The target is a PIN domain-containing protein from a Verrucomicrobiales bacterium.

Target sequence: MKTAIDSSVLWCLIKRQPGFESWQQVLWRAGQDGELVVCPIVFAEISPAFTSANHTLQNLLKIGVRYEQLEPTSAYLAGEIHTAYRQAGGPRTNILPDFLIAAHARRQADRLAAVDRGYLRHFFPDLPVLAP

Starting nanobody, numbered sequentially along the chain: QVQLQESGGGLVQAGGSLRLSCAAAGRTDSLYTMGWFRQAPGKEREFVGTMFLDYGGTYYADSVKGRFIISRDNAKNTVYLQMNSLKPEDTAVYYCAASDSLLGSRSGLKYWGQGTQVTVSS

This is the structural model for those sequences.
Amino acid sequence: MKTAIDSSVLWCLIKRQPGFESWQQVLWRAGQDGELVVCPIVFAEISPAFTSANHTLQNLLKIGVRYEQLEPTSAYLAGEIHTAYRQAGGPRTNILPDFLIAAHARRQADRLAAVDRGYLRHFFPDLPVLAP
Amino acid sequence: QVQLQESGGGLVQAGGSLRLSCAAAGRTDSLYTMGWFRQAPGKEREFVGTMFLDYGGTYYADSVKGRFIISRDNAKNTVYLQMNSLKPEDTAVYYCAASDSLLGSRSGLKYWGQGTQVTVSS
Repeated sequence: MKTAIDSSVLWCLIKRQPGFESWQQVLWRAGQDGELVVCPIVFAEISPAFTSANHTLQNLLKIGVRYEQLEPTSAYLAGEIHTAYRQAGGPRTNILPDFLIAAHARRQADRLAAVDRGYLRHFFPDLPVLAP
Repeated sequence: QVQLQESGGGLVQAGGSLRLSCAAAGRTDSLYTMGWFRQAPGKEREFVGTMFLDYGGTYYADSVKGRFIISRDNAKNTVYLQMNSLKPEDTAVYYCAASDSLLGSRSGLKYWGQGTQVTVSS
């Protein structure tokens, strides 16, 4: 089973924010069952914690997380969902990165480890979400 | 590298208790977890429980939660599995495992003991 990881979960682990223990436990078990991956958008969002692309990649690998490229079909899905969001009256906010992360998980993984937010339930109802 | 040595396996009556030990040697300061897996004959190896060594938290499989307790002795680099209220279904070879990866191991990054047999008679 393949688990994609959202940026907020990685930040919780990196900064040892409240609740990081529960995330570590859940993801440790997920790593026993299969791969842990991040898409390019998550990679970019955590890059401020590191000094270079190689430094970021090596630290992810050290904690058991693999970098995975975004496929065109995943990117297209994010665009379709974003169009539907705007047509339904969604505000002009910077939400496309969230849709790219969720679309990557929906097309290229089996689930997304993320803090449950309303957009996942509304726009990606078929995407399993892993949480403590 | 890290070497793991299990001890404490044996035969016990259903409802009884048993304590397993796992002693770690070598580069033990690189470890993030030490824990336990088990394998019954003809079945896949299954997770039992683990301790996160940096803060002492524990995590258990549902089948053993409330009955099994993981503890440690930092001075001896030893982790224990206290198994209470044992059932015939707990019969298995119990393996100590350790990881130097924060979020679980990839193949070849985990350290394993040779296993100790636990047999629970009805």

All structures and binding outcomes described here are computed predictions, not measurements.

Problem: In round 1, is the nanobody a worse binder after T33S than the template, the best design so far?

Solution: No, it is predicted to bind about the same, so the template stays. The binder's Thr33, in CDR1, rests against the target's Trp28. Serine lacks threonine's methyl group and only grazes that ring, which suggests that this small contact contributes little.

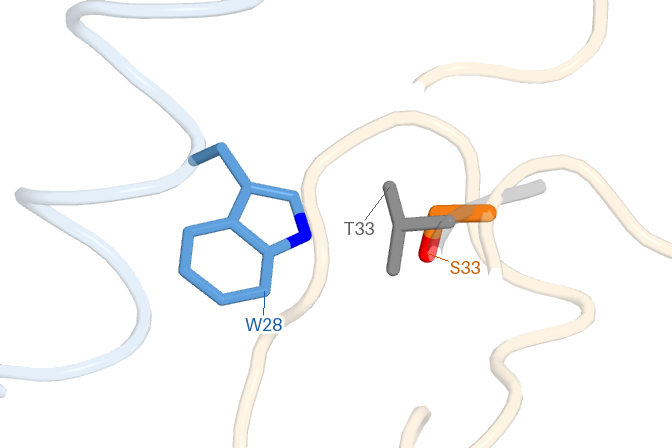
T33S beside the target's Trp28, with the old side chain in gray, the new one in orange and target residues in blue. Only one of the repeated predictions is pictured each time, with dashes for its possible hydrogen bonds; the description keeps to bonds found in a majority of the models.

Problem: After L102P and R106N together in round 2, does the binder hold the target more or less avidly?

Solution: Less avidly, the prediction suggests, and both changes are dropped. In the template's CDR3, Leu102 lies against the target's Gln24 and Ile63 and hydrogen-bonds to Gln24 through its backbone, while Arg106 has no stable contact. The variant cannot be placed reliably on the target. Proline restricts the backbone and lacks an amide hydrogen, which could disturb the loop, but the effects of the two changes cannot be separated.

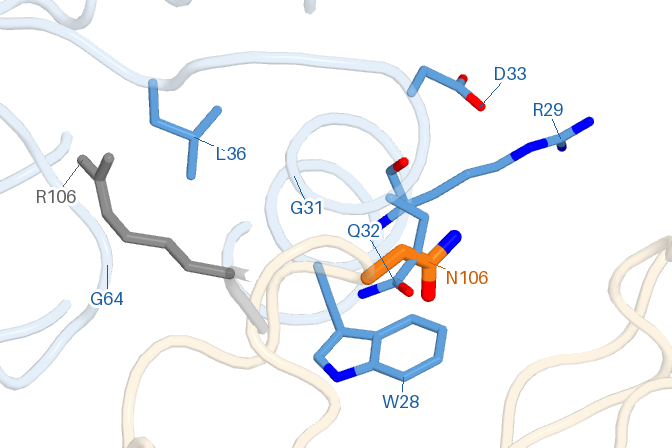
R106N overlaid on the template's pose, near target residues including Trp28, Arg29 and Gln32.

Problem: Characterise the effect on binding of L102V alone, in round 3.

Solution: Unfavourable: predicted binding suffers, and the template stays. No dependable pose emerges with valine. It is hydrophobic like leucine, but shorter and branched next to the backbone, so it may fail to reach across the target's Gln24 and Ile63.

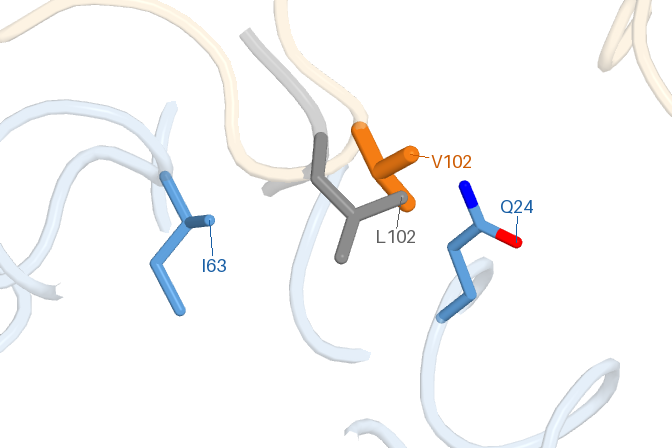
L102V overlaid on the template's pose, with the target's Gln24 and Ile63.

Problem: In round 4, does L102F weaken binding?

Solution: No, predicted binding looks unaffected, and leucine is retained. The variant's pose is uncertain, so we cannot say whether phenylalanine preserves the contacts with the target's Gln24 and Ile63. Taken with the valine result, this hints that binder position 102 tolerates extra hydrophobic bulk better than a loss of reach.

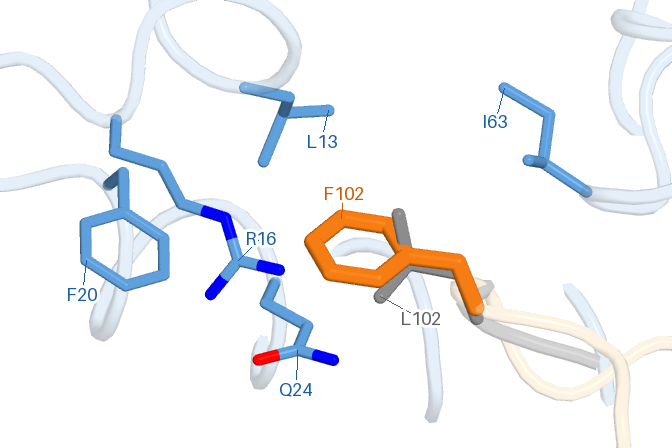
L102F among the target's Leu13, Arg16, Phe20, Gln24 and Ile63.

Problem: Does S101D, in round 5, improve complementarity with the target?

Solution: No, predicted binding worsens, and the change is discarded. The binder's Ser101, in CDR3, hydrogen-bonds to the backbone of the target's Ile63, whereas the aspartate variant has no well-defined pose. The target's nearby Lys62 might seem to invite an acid. However, aspartate cannot donate a hydrogen bond as a hydroxyl can, and its charge may be costly to bury against backbone.

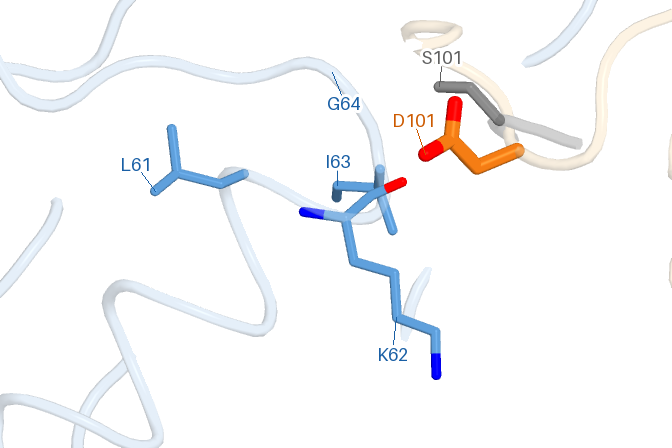
S101D overlaid on the template's pose, beside the target's Leu61, Lys62, Ile63 and Gly64.

Problem: In round 6, does K110G render the binder less effective at binding the target?

Solution: Yes, it is predicted to be less effective, so lysine stays. The binder's Lys110, in CDR3, makes no lasting contact with the target, yet the glycine variant finds no reliable pose. The contacts do not explain this, although glycine's flexibility might loosen the loop.

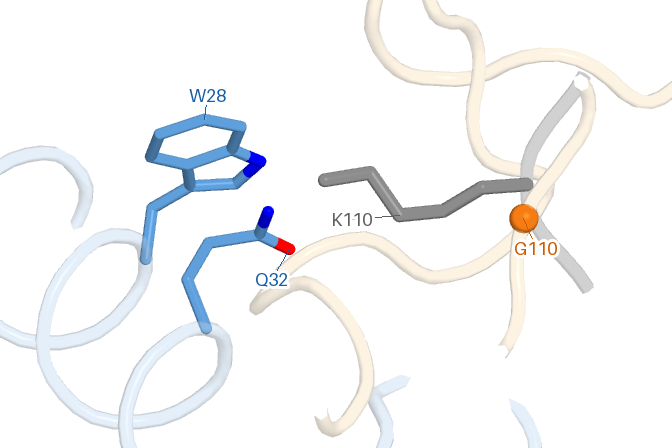
K110G, shown with the target's Trp28 and Gln32.

Problem: In round 7, is the nanobody a worse binder after K110S than the template?

Solution: Yes, it is predicted to bind worse, and the template is kept. Again the pose is uncertain, with no direct contact to account for the loss. Since serine also fares poorly, glycine's flexibility cannot be the whole story. The length or charge of the binder's Lys110 may support binding indirectly.

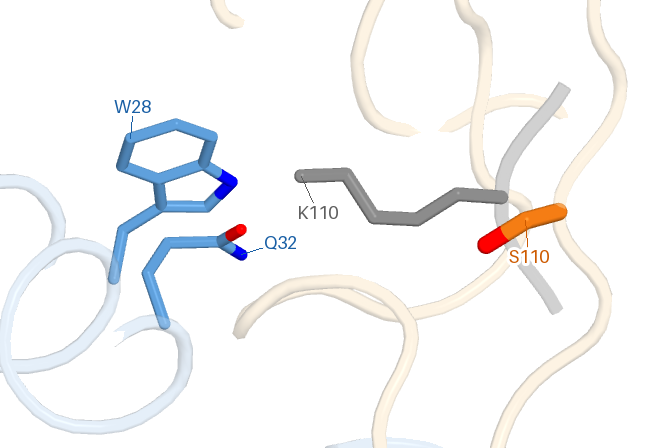
K110S, shown with the target's Trp28 and Gln32.

Problem: After S101T in round 8, does the binder hold the target more or less avidly?

Solution: Far more avidly, according to the prediction, and this variant becomes the template. Where serine hydrogen-bonded to the backbone of the target's Ile63, threonine nestles against Lys62 and Gly64, at the end of a target helix. The binder's Leu102 gains a backbone-to-backbone hydrogen bond with Lys62, and its Arg106 now meets the target's Gln32. Threonine is small and uncharged, and its branching favours an extended backbone, so it plausibly fills a little space while aligning CDR3 with the target's main chain.

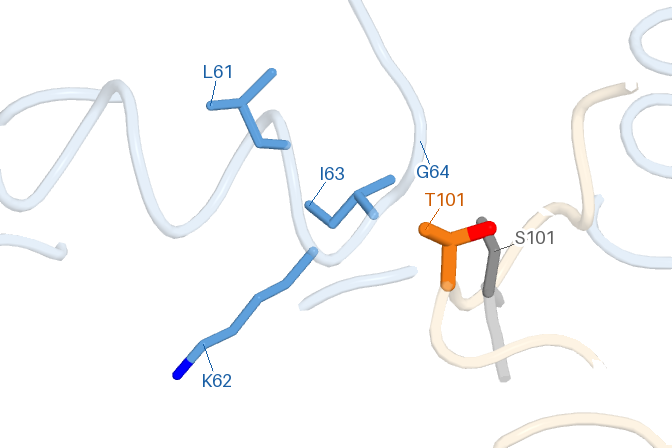
S101T beside the target's Leu61, Lys62, Ile63 and Gly64.

Problem: Characterise the effect of T33S on this new template, in round 9.

Solution: Neutral: predicted binding is essentially unaltered, and the change is not adopted. Threonine now only brushes the target's Trp28, and serine does likewise. The binder's framework residue Phe37 gains contact with Trp28, without evident benefit. The methyl group at position 33 again looks dispensable.

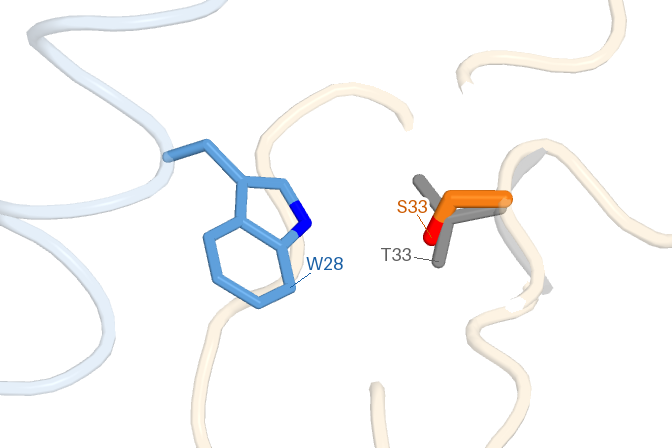
T33S next to the target's Trp28.

Problem: In round 10, does combining T33S with Y55H weaken binding?

Solution: No, it is predicted to strengthen it, and both changes enter the template. In CDR2, His55 keeps tyrosine's packing on the target's Phe20 and Glu21 and adds a hydrogen bond to Gln24. The binder's Leu102 trades side-on contact with Gln24 for contact with the target's Leu13, while Ser33 still only skims Trp28. Because T33S alone was neutral on the same template, Y55H is the likelier source of the gain, perhaps because its ring nitrogens can engage the glutamine.

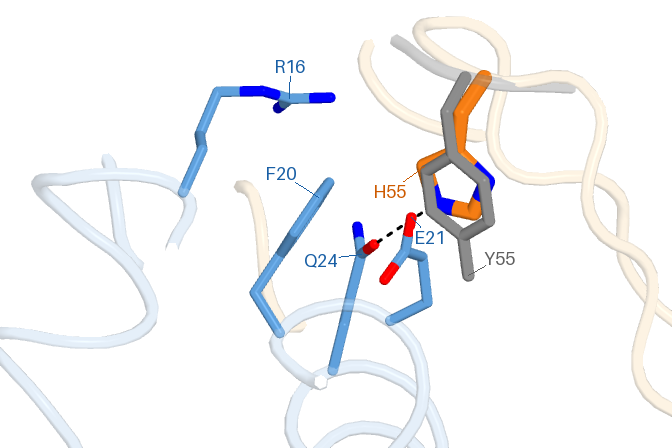
Y55H with the target's Arg16, Phe20, Glu21 and Gln24.

Problem: Does F52H, in round 11, improve complementarity with the target?

Solution: No, predicted binding worsens greatly, so phenylalanine stays. The binder's Phe52, in CDR2, lies across Gln24, Gln25 and Trp28 on one face of a target helix. With histidine, no trustworthy pose remains. A smaller, more polar ring probably covers this surface poorly, especially beside the tryptophan.

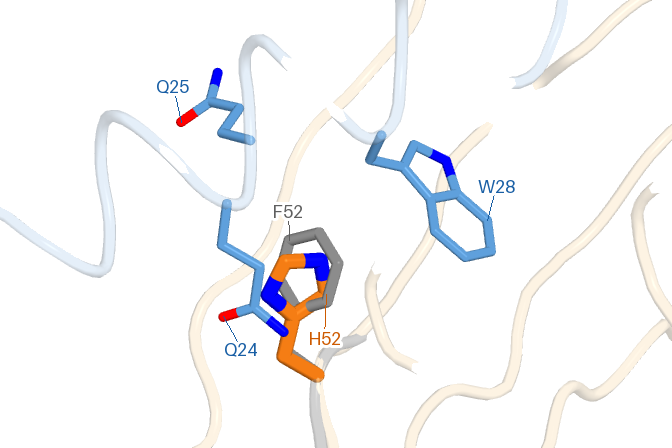
F52H overlaid on the template's pose, with the target's Gln24, Gln25 and Trp28.

Problem: In round 12, does D54E render the binder less effective at binding the target?

Solution: No, it is predicted to be more effective, and Glu54 joins the template. Aspartate at this CDR2 position already forms a salt bridge with Arg16, in a target loop. Glutamate keeps the bridge and also packs against the arginine. Its extra methylene seems to bring the two side chains into closer contact without sacrificing the charge pairing.

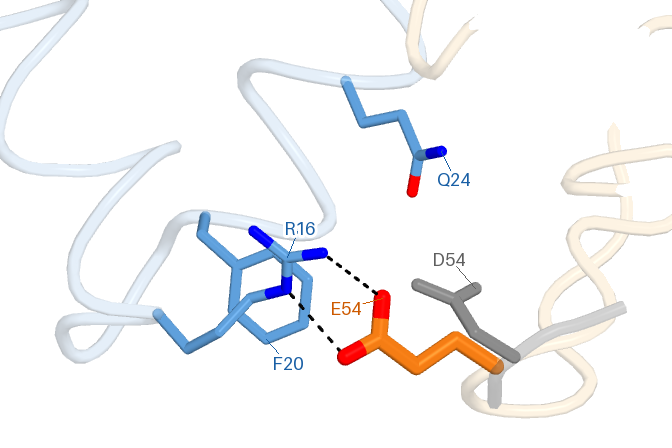
D54E with the target's Arg16, Phe20 and Gln24.

Problem: In round 13, is the nanobody a worse binder after T101Y and L103F than the template?

Solution: Yes, it is predicted to bind far worse, and neither change is kept. In the template, Thr101 sits against the target's Lys62 and Gly64. Leu103 fits among the target's Leu13, Gln24, Leu27, Leu36 and Ile63, a largely hydrophobic pocket, and pairs its backbone with that of Ile63. The variant has no reliable pose. Aromatic rings may crowd these sites, but either change or both could be responsible.

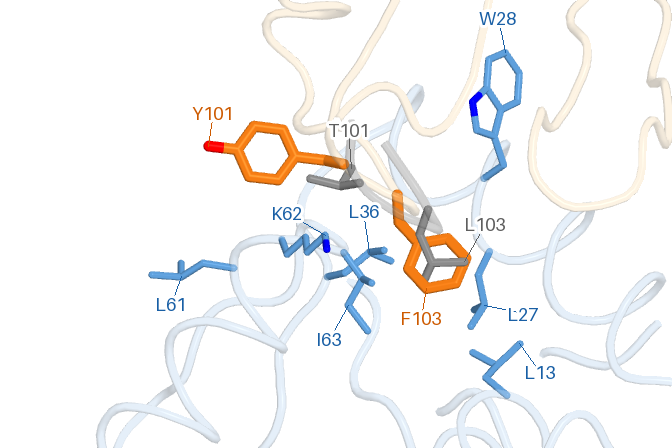
T101Y and L103F among target residues including Leu13, Leu27, Leu36, Lys62 and Ile63.

Problem: After H55W in round 14, does the binder hold the target more or less avidly?

Solution: Apparently neither; predicted binding looks unchanged, and histidine stays. Tryptophan preserves the packing on the target's Phe20 and Glu21 and the hydrogen bond to Gln24, and also reaches Gln25. The binder's Glu54 gains contact with Phe20 and its Thr58 backbone hydrogen-bonds to Gln25, while its Tyr59 loses touch with Gln25. Histidine and tryptophan both carry a ring NH, which tyrosine lacks, so that group may matter more than ring size.

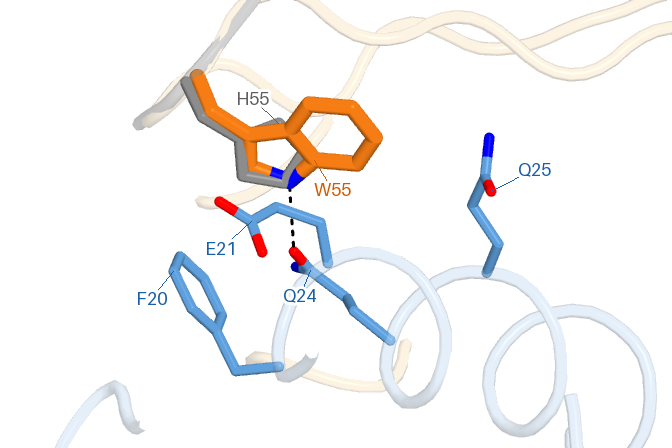
H55W with the target's Phe20, Glu21, Gln24 and Gln25.

Problem: Characterise the joint effect of F52W and T101I, in round 15.

Solution: Strongly unfavourable: predicted binding suffers badly, and the template stands. The binder's Trp52 touches the same target residues as phenylalanine did, Gln24, Gln25 and Trp28, while Ile101 shifts from Lys62 and Gly64 to Ile63. The binder's Tyr32 picks up contact with Lys62, but Glu54 loses its packing on Arg16, and Leu102 loses both its contact with Leu13 and its backbone hydrogen bond to Gln24. The added bulk may push the loops out of position, though neither change is tested alone.

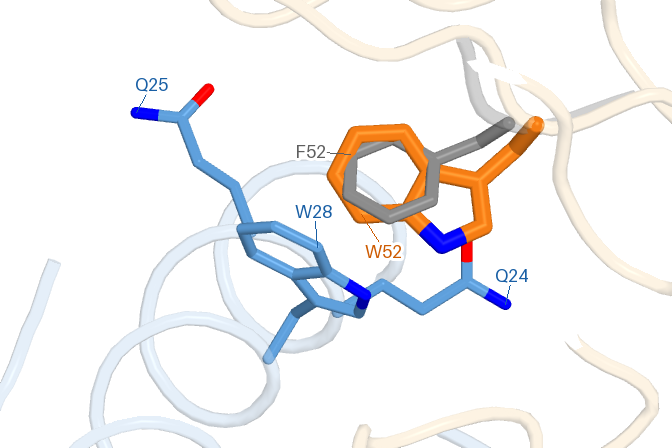
F52W with the target's Gln24, Gln25 and Trp28.

Problem: In round 16, does S33G weaken binding?

Solution: No, predicted binding looks unaffected, and serine is retained. In this template the binder's Ser33 rests on the target's Trp28, and glycine makes only a glancing contact. With threonine, serine and glycine all tolerated, this side chain appears to matter little.

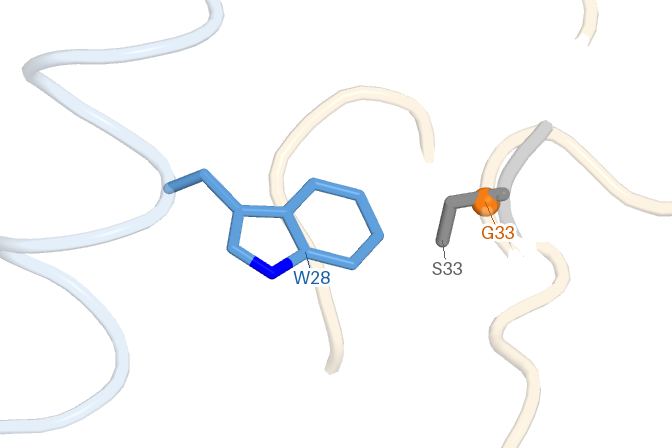
S33G next to the target's Trp28.

The best design overall is the template from round 12, carrying T33S, D54E, Y55H and S101T. It has a confidently modelled interface and is predicted to bind far better than the starting nanobody.

Final sequence: QVQLQESGGGLVQAGGSLRLSCAAAGRTDSLYSMGWFRQAPGKEREFVGTMFLEHGGTYYADSVKGRFIISRDNAKNTVYLQMNSLKPEDTAVYYCAASDTLLGSRSGLKYWGQGTQVTVSS

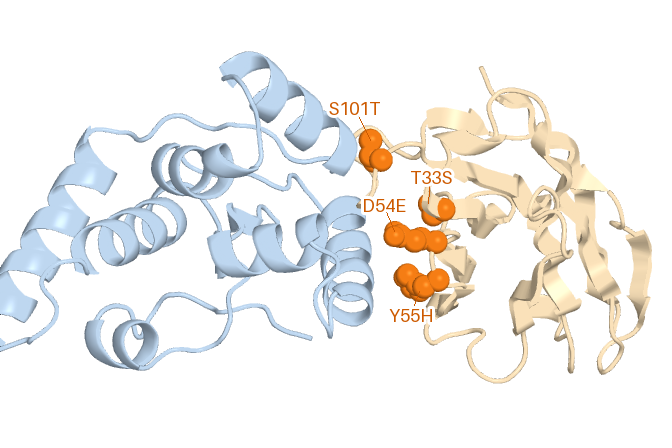
The final complex, with the target in pale blue, the binder in pale orange and the side chains that differ from the start as orange spheres.

For this target, the predictions favour a CDR3 that lies along the end of the helix at Lys62 and Ile63. A small, uncharged threonine suits binder position 101. Leu102 touches the target's Leu13 and Ile63 and hydrogen-bonds through its backbone to Gln24, Lys62 and Ile63, while Leu103 occupies the hydrophobic pocket lined by Leu13, Leu27, Leu36 and Ile63.

In CDR2, they favour phenylalanine at 52 across the target's Gln24, Gln25 and Trp28, glutamate at 54 to pair with Arg16, and histidine or tryptophan at 55 to pack on Phe20 and Glu21 while hydrogen-bonding to Gln24. The binder's Thr50, Tyr59, Ser99 and Leu109 also surround the target's Trp28, and position 33 accepts several small residues.

The predictions argue against histidine at binder position 52, aspartate at 101, valine at 102, and glycine or serine in place of Lys110, even though that lysine makes no stable contact. The pairs L102P with R106N, T101Y with L103F, and F52W with T101I are also disfavoured, although their members cannot be judged individually.